Fitting a nanobody to ALG13

An aspartate sits on a helix of ALG13, a UDP-N-acetylglucosamine transferase subunit from aphids (Aphidomorpha), offering a charged group amid methionine, glutamine and tyrosine side chains. This surface is the target for a 120-residue nanobody. All structures and binding outcomes described here are computed predictions, not measurements.

Target sequence: MSTKSVFVTVGTTKFDELITSVTEDCVLEALKRKGYTSMTIQIGNGTFIIKPSNIVKISSYKFKSDIGLDMRNSDLVISHGGAGSIMQALDYGKPLLVVVNEKLMNNHQYELAEKLYKEKYLYYTTCKNLCNILENSDFSLLNSIKIDNSHKICKQIEYFFNV

Starting nanobody: EVQLVESGGGVVQPGGSLRLSCAASGFTISNYFLYWYRQAAGIERELIAAIFLVGITSYVDSVKGRFTISRDNSENTMYLQMNSLRAEDTGLYYCATMSSNSEAFRPDYWGQGTLVTVSS

The two are predicted to dock like this:
Amino acid sequence: MSTKSVFVTVGTTKFDELITSVTEDCVLEALKRKGYTSMTIQIGNGTFIIKPSNIVKISSYKFKSDIGLDMRNSDLVISHGGAGSIMQALDYGKPLLVVVNEKLMNNHQYELAEKLYKEKYLYYTTCKNLCNILENSDFSLLNSIKIDNSHKICKQIEYFFNV
Amino acid sequence: EVQLVESGGGVVQPGGSLRLSCAASGFTISNYFLYWYRQAAGIERELIAAIFLVGITSYVDSVKGRFTISRDNSENTMYLQMNSLRAEDTGLYYCATMSSNSEAFRPDYWGQGTLVTVSS
Repeated sequence: MSTKSVFVTVGTTKFDELITSVTEDCVLEALKRKGYTSMTIQIGNGTFIIKPSNIVKISSYKFKSDIGLDMRNSDLVISHGGAGSIMQALDYGKPLLVVVNEKLMNNHQYELAEKLYKEKYLYYTTCKNLCNILENSDFSLLNSIKIDNSHKICKQIEYFFNV
Repeated sequence: EVQLVESGGGVVQPGGSLRLSCAASGFTISNYFLYWYRQAAGIERELIAAIFLVGITSYVDSVKGRFTISRDNSENTMYLQMNSLRAEDTGLYYCATMSSNSEAFRPDYWGQGTLVTVSS
């Protein structure tokens, strides 16, 4: 049986608000309507205890030696605003939704997310707007990194490397 | 302990070629984004080449077509092939890496640099 899957990651940070938000029924129902049947959540340093769901099959873990495998095997990545996670998802050609952590308020993360959003490489949102963006966004419209567009996305990233 | 060690720098005439190597120890490069930076005298370091996990590469305009970045995960080493060298390519060349766990857009590890001098 072919399944579509979501991978949620917070890297090595604690972002329990994202973990709570992605497990709300509104979000899970929106994902189910879009054809997703499973969600794997990498919690990082978070402490929120995830309850099972009848809507979408949820699994979770704090850390793995190869979280990149879970990302490569997914059909959608929902990530915090960490530089490494964003670059990894884009490098793997995955549809990407970035959820910015308003408590950290880092202008560089918002600025990069906005630039990549304008070029259609990702969507970004906050935890409060997560259900709405998942219901109303078409992730098939996002560009992926390929030979013919790689230098355009690389130039956006080069701007933020402080060279 | 974690190290990046560049080698292959030297003195070369304009139009010549050099191949820089950057050997990693204490970690594996296979899950890292890899970069070469260049620093000319009196100028800030500039990113000149990048190679991603799946082999996508990027170059600044001044080296595009002349320089080629590559990686060899089995040897835990990255390379920079420099062809058609010009006097303005003179500088200290650094390799750098960034992991998928980095929160900021800056390299995690840096080499010590290898000097390239292009002079007639």

Numbering is sequential along each chain, and mutations always belong to the binder. Initially, the binder's CDR2 loop meets that aspartate, target Asp91, while CDR3 pairs with the backbone of target Ala83 to Ser85. Each variant is made from, and compared with, the current lead, beginning with the starting design.

The first variant combines Tyr35Gln, Val54Pro and Phe105Gly. Binder Tyr35 touches target Phe161, Val54 bonds through its backbone to target Asp91, and Phe105 lies among target Ala83, Met87, Leu112 and Phe161. The modelled interaction gets much weaker, with no reliable pose. Losing aromatic rings could explain this, as could proline's lack of a backbone NH.

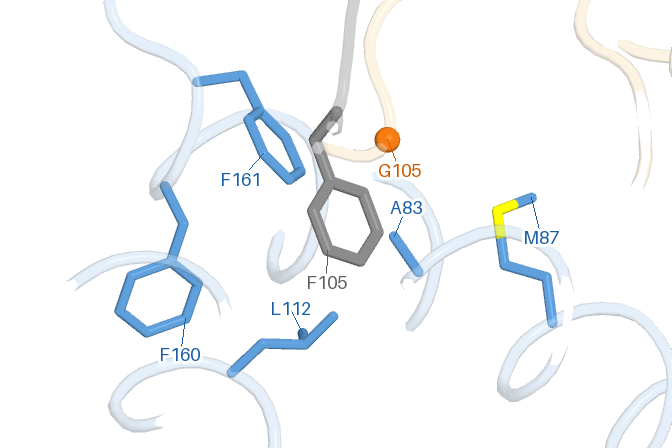
Phe105Gly near target Met87, Leu112 and Phe161, with the old side chain gray, the new residue orange and the target blue. The close-ups each come from a single predicted structure, whose polar contacts are dashed; the discussion ignores those that don't recur across predictions.

Arg106Gly removes a CDR3 side chain that has no lasting contact with the target. The predicted interaction weakens, and the binder's placement becomes uncertain. Contacts do not explain this, though glycine may loosen the loop.

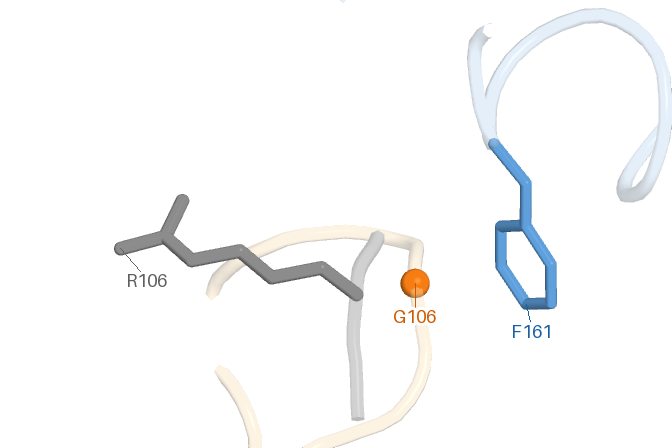
Arg106Gly near target Phe161.

Met98Arg replaces a CDR3 methionine resting against target Met87. The result is a far weaker modelled interaction. No dependable pose emerges, plausibly because a charged group fits poorly against this nonpolar patch.

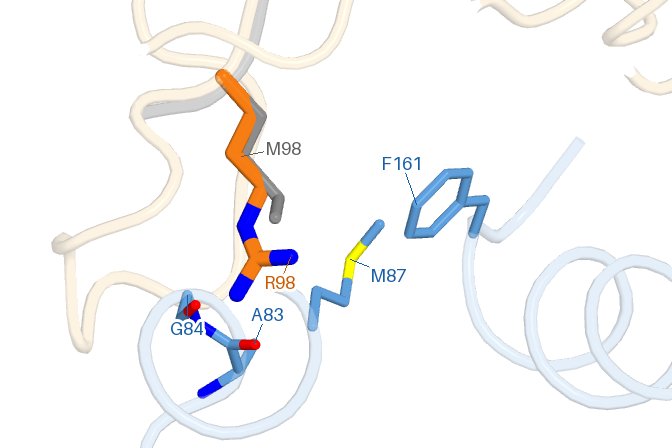
Met98Arg laid onto the earlier pose, near target Ala83, Met87 and Phe161.

Ser99Asp alters the next residue, which only grazes target Gly84. Predicted binding falls sharply, leaving no trustworthy arrangement to inspect. So marginal a contact explains little, but the added charge might disturb CDR3's shape.

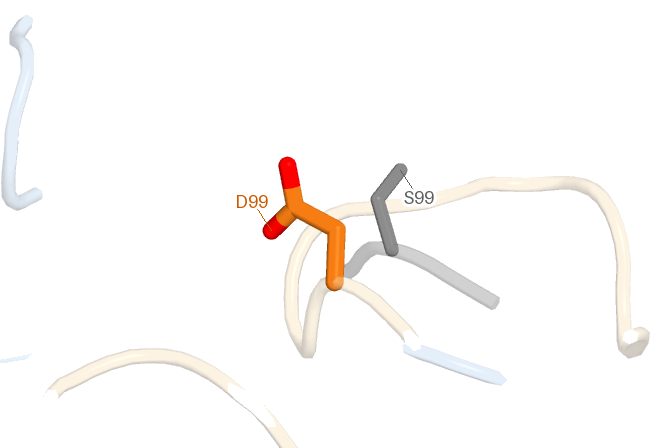
Ser99Asp, with no target residue close enough to draw.

Ser100Val changes a CDR3 residue whose backbone hydrogen-bonds to that of target Ser85. The modelled interaction gets stronger. Valine keeps the bond and leans on target Gln88, while binder Met98 gains contact with target Ala83. Valine's branched side chain probably adds packing without upsetting the backbone pairing. This variant becomes the current lead.

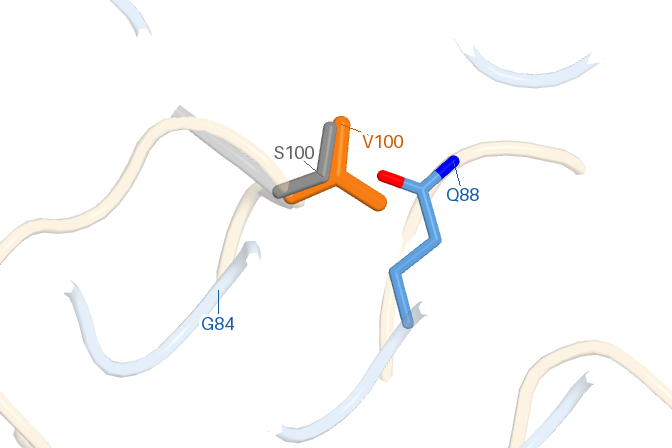
Ser100Val beside target Gly84 and Gln88.

Leu53Thr, Glu103Val and Ala104Glu come together. In CDR2, Leu53 contacts target Gln88, Asp91 and Tyr92. In CDR3, Glu103 touches target Thr13 and hydrogen-bonds to target His80, while Ala104 brushes target Ala83. The modelled interaction is much weaker and the pose unresolved. Valine cannot make glutamate's side-chain bond, and threonine offers less packing than leucine, so either might contribute.

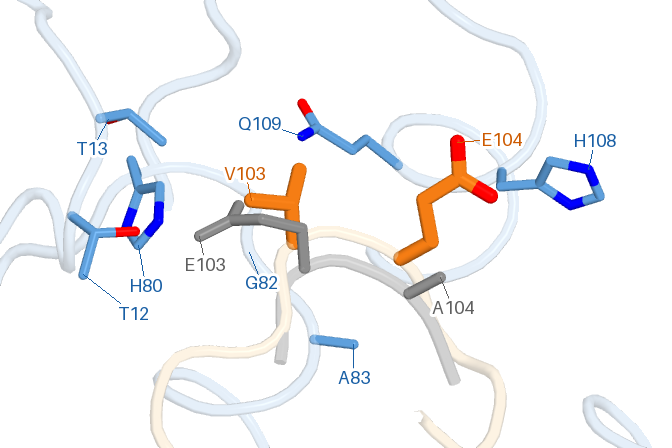
Glu103Val and Ala104Glu near target Thr13, His80 and Ala83.

Another variant joins Ser58Thr, Glu103His and Pro107Leu. The original residues meet target Cys154, His80 and Phe161, respectively. A large loss of predicted strength follows, without a credible position for the binder. Histidine may be a poor substitute for the carboxylate, or CDR3 may need proline's stiffness.

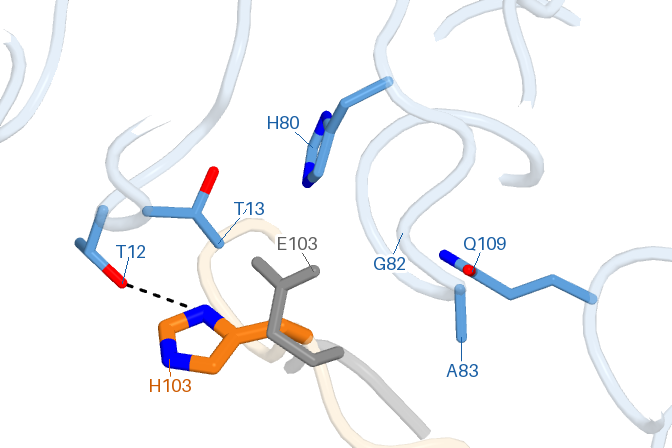
Glu103His near target Thr13, His80 and Gln109.

Leu53Tyr and Phe105Ile change the leucine beside target Gln88 and Tyr92 and the ring among target Met87, Leu112 and Phe161. The modelled interaction weakens greatly, and the binder cannot be placed with confidence. Isoleucine may fill the hydrophobic patch less well than a flat ring, although the tyrosine could share the blame.

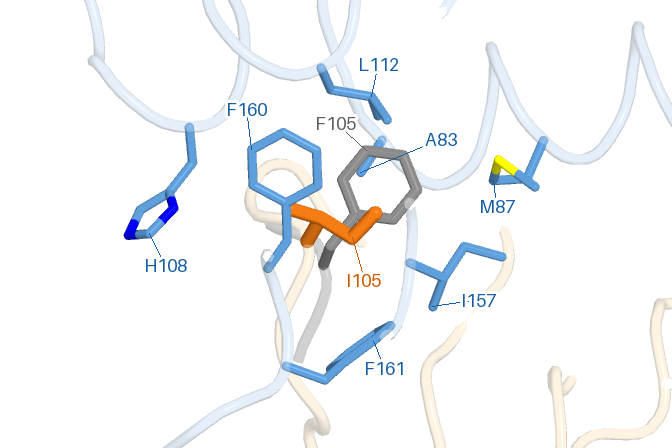
Phe105Ile among target Met87, Leu112, Ile157 and Phe161.

Ser99Asp, Val100Gly and Glu103Pro all fall in CDR3, where the old residues skim target Gly84, rest on Gln88 and bond to His80, respectively. The predicted interaction is far weaker, with no settled pose. Ser99Asp is already damaging alone, so any further cost of flexible glycine or rigid proline is unknown.

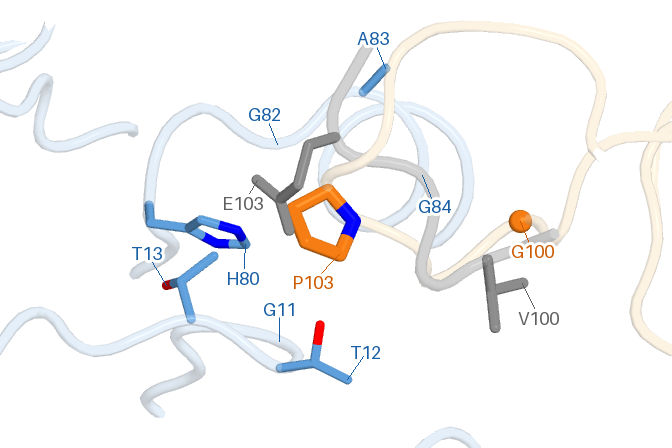
Glu103Pro and Val100Gly laid onto the earlier pose, near target Thr13, His80 and Gly84.

Ile56Leu shifts a branch on a CDR2 side chain touching target Ile145. Modelled strength is essentially unchanged. Leucine also reaches target Lys146, Ile147 and Ser150, but these extra contacts apparently bring no net benefit. The current lead keeps isoleucine.

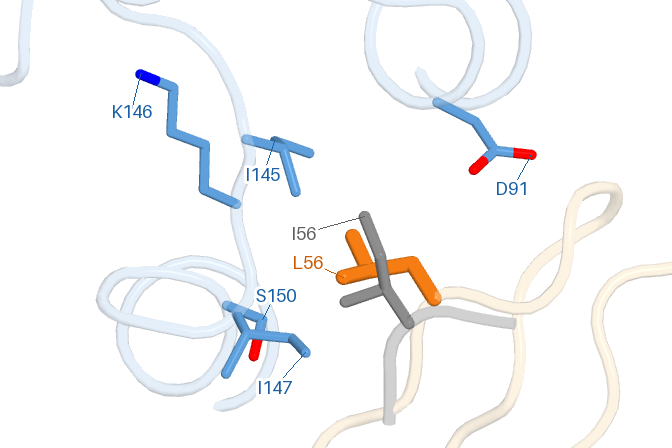
Ile56Leu beside target Ile145, Lys146, Ile147 and Ser150.

Val54Ser is paired with Tyr59Ile in CDR2. Binder Val54 lies against target Asp91 and Tyr92, whereas binder Tyr59 has no steady partner. The modelled interaction strengthens. Serine retains the backbone bond to target Asp91 and adds one from its hydroxyl, and the isoleucine backbone bonds to target His151. A hydroxyl plausibly suits the carboxylate better than a methyl group does, but neither mutation is tested alone. Both enter the current lead.

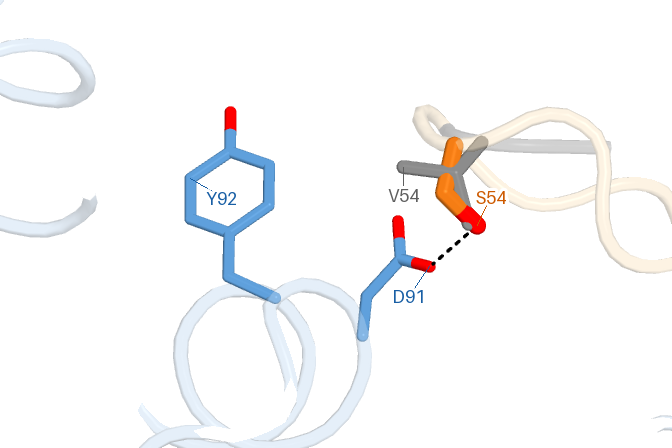
Val54Ser beside target Asp91 and Tyr92.

Leu53Gln, Ile56Val and Ser102Lys follow. The leucine touches target Gln88 and Tyr92, the isoleucine touches target Ile145 and Lys146, and the serine pairs with the backbone of target Ala83 and Gly84. Predicted binding gets weaker. Glutamine loses target Gln88, valine scarcely reaches target Ile145, and lysine gives up the bond to target Ala83. These losses seem to outweigh new bonds between binder Glu103 and target Thr12.

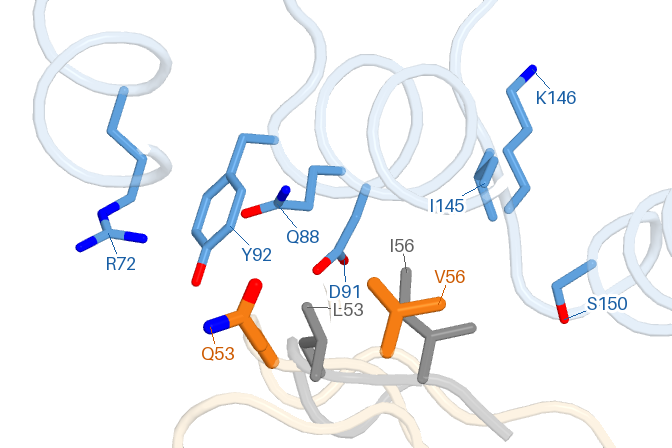
Leu53Gln and Ile56Val near target Gln88, Tyr92 and Ile145.

Ile56Leu returns with Ser58Tyr and Ala104Glu. The isoleucine meets target Ile145 and Lys146, the serine touches target Ser150 and Cys154 and bonds to His151, and the alanine grazes target Ala83 and Phe161. The outcome is a stronger modelled interaction. Tyrosine lies along target His151, Cys154, Lys155 and Glu158, hydrogen-bonding to the last. Leucine contacts target Ile145 and Ile147, while the new glutamate makes little contact. In the binder's framework, Asp61 gains a salt bridge to target Lys155, and Tyr37 and Leu47 gain bonds to target Phe161 and Asn162. Tyrosine's reach along the helix is an attractive explanation, but its effect is not isolated. All three mutations are carried forward.

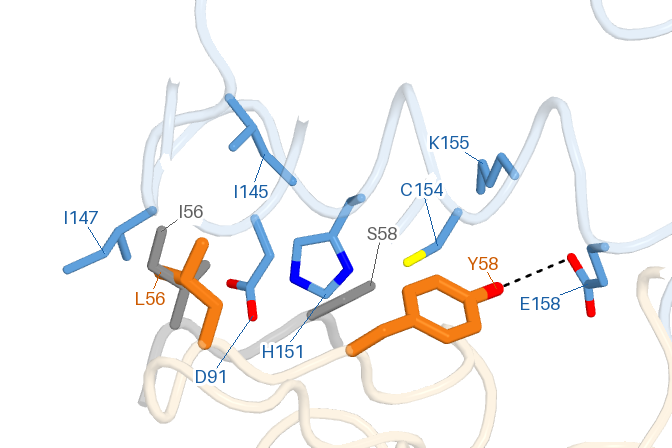
Ser58Tyr and Ile56Leu near target Ile145, Ile147, Cys154 and Glu158.

The next variant carries Phe52Glu, Leu56Phe and Ser102Arg. In CDR2, Phe52 contacts target Met87, Asp91, Ile145 and Cys154, and Leu56 touches target Ile145 and Ile147. Binder Ser102 pairs with the target backbone. The modelled interaction weakens. Glutamate puts a negative charge beside target Asp91, the new phenylalanine makes only glancing contact, and arginine preserves the backbone bonds. Repulsion and lost packing are likely causes.

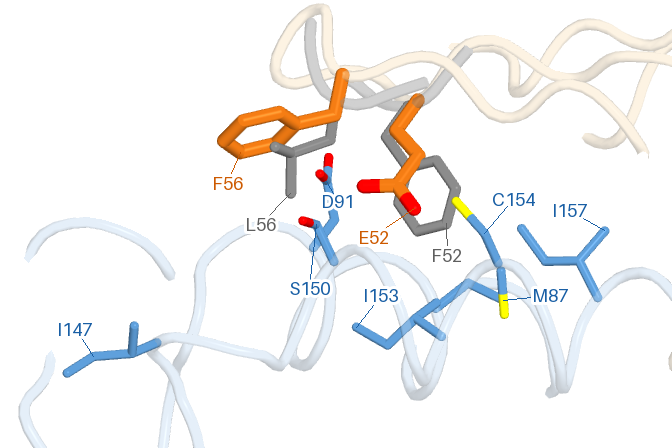
Phe52Glu and Leu56Phe near target Met87, Asp91 and Ser150.

Phe33Tyr, Phe52Asn and Tyr58Phe alter three rings: one in CDR1 against target Met87 and Gln88, one spanning target Met87 and Cys154, and one bonded to target Glu158. Predicted strength drops steeply. Although the new tyrosine bonds to target Gln88 and Asp91, binder Leu53 and Ser54 lose their bonds to that aspartate. Asparagine touches only target Asp91, and the bond to target Glu158 disappears. The new polar contacts apparently cannot make up for a disrupted CDR2 interface.

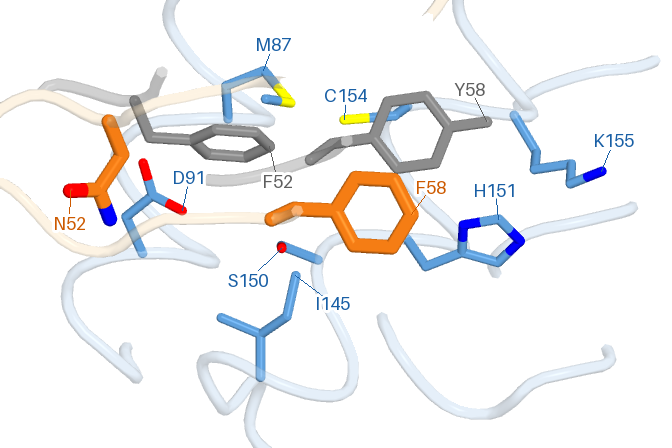
Tyr58Phe and Phe52Asn near target Met87, Asp91, His151 and Cys154.

Leu53Tyr now appears alone, replacing the leucine against target Gln88 and Tyr92. The modelled interaction gets weaker. Tyrosine keeps the backbone bond to target Asp91 and contact with target Tyr92 but loses Gln88, suggesting that leucine's compact shape fits this spot better.

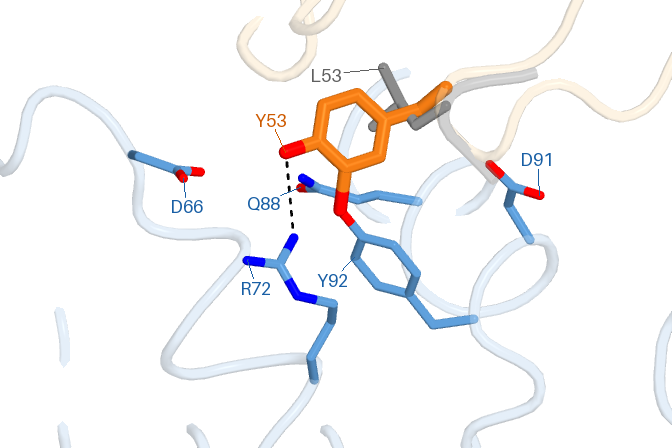
Leu53Tyr near target Gln88, Asp91 and Tyr92.

Another variant combines Phe52His, Glu103Asn and Phe105Leu. Binder Phe52 spans target Met87, Ile145 and Cys154, binder Glu103 bonds to target His80, Ala83 and Gln109, and binder Phe105 nestles among target Ile86, Met87, Leu112 and Ile157. The modelled interaction becomes much weaker. Histidine meets only target Asp91, asparagine keeps only a backbone bond to target Gln109, and leucine loses target Ile86, Met87 and Ile157. The smaller side chains probably leave the interface underfilled.

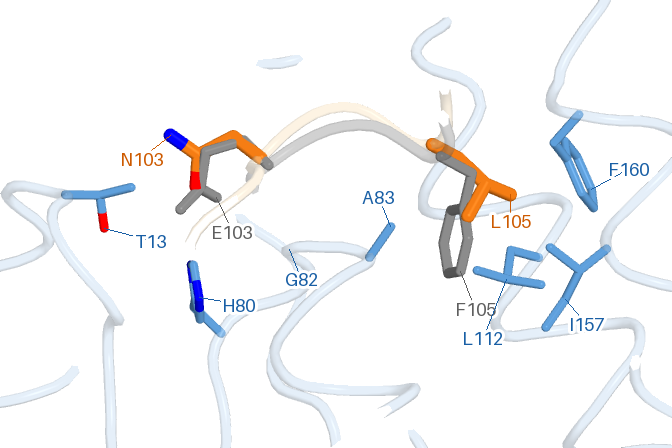
Phe105Leu and Glu103Asn near target His80, Ala83, Leu112 and Phe160.

Leu53Phe, Tyr58Phe and Ser102Lys change the leucine against target Gln88 and Tyr92, the tyrosine bonded to target Glu158, and the serine paired with target Ala83 and Gly84. Predicted binding is weaker than for the current lead. Binder Phe53 trades target Tyr92 for Met87, binder Phe58 touches only target Cys154 and Ile157, and lysine keeps the backbone pairing. The missing hydroxyl and rearranged packing may both matter.

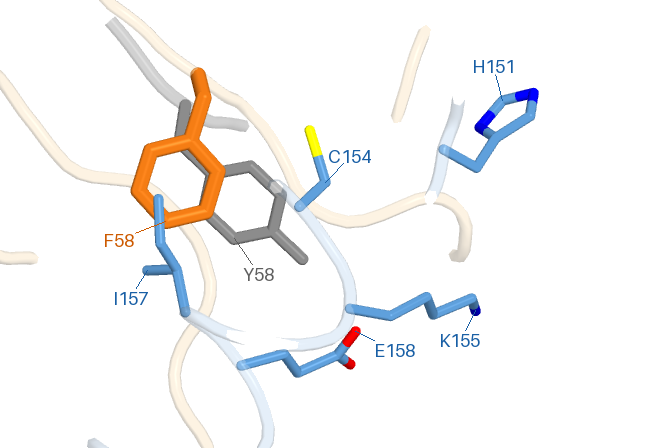
Tyr58Phe near target His151, Cys154, Ile157 and Glu158.

The best design overall carries Val54Ser, Ile56Leu, Ser58Tyr, Tyr59Ile, Ser100Val and Ala104Glu. Its modelled interaction is far stronger than the starting design's, and its interface is confidently predicted.

Final nanobody: EVQLVESGGGVVQPGGSLRLSCAASGFTISNYFLYWYRQAAGIERELIAAIFLSGLTYIVDSVKGRFTISRDNSENTMYLQMNSLRAEDTGLYYCATMSVNSEEFRPDYWGQGTLVTVSS

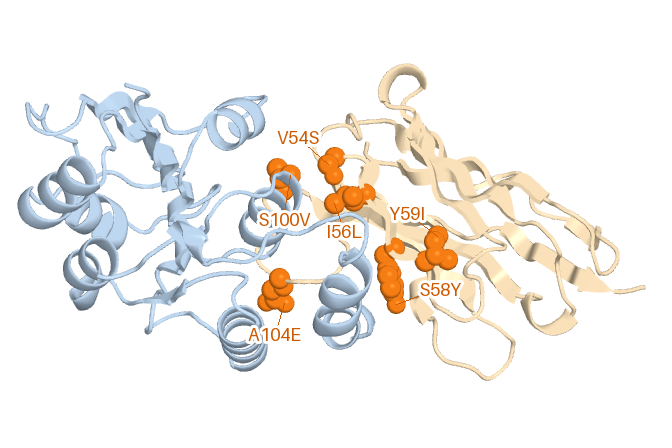
The final complex, with the target pale blue, the binder pale orange and the mutated side chains as orange spheres.

Against this target, the predictions favor a nonpolar core of binder Phe33, Phe52, Met98 and Phe105 around target Met87, with binder Leu53 and Val100 against target Gln88. Around it, they favor a small hydroxyl at binder position 54 for target Asp91, tyrosine at 58 for the helix bearing target Glu158, and glutamate at 103 for target His80, with CDR3 paired to the backbone of target Ala83 and Gly84. Either leucine or isoleucine suits binder position 56. The predictions disfavor arginine at binder position 98, aspartate at 99, tyrosine at 53 and glycine at 106, as well as smaller or polar replacements for the rings at 52 and 105. The preferences at binder positions 33, 52, 54, 58, 103 and 105 rest on combined mutations and are therefore less certain.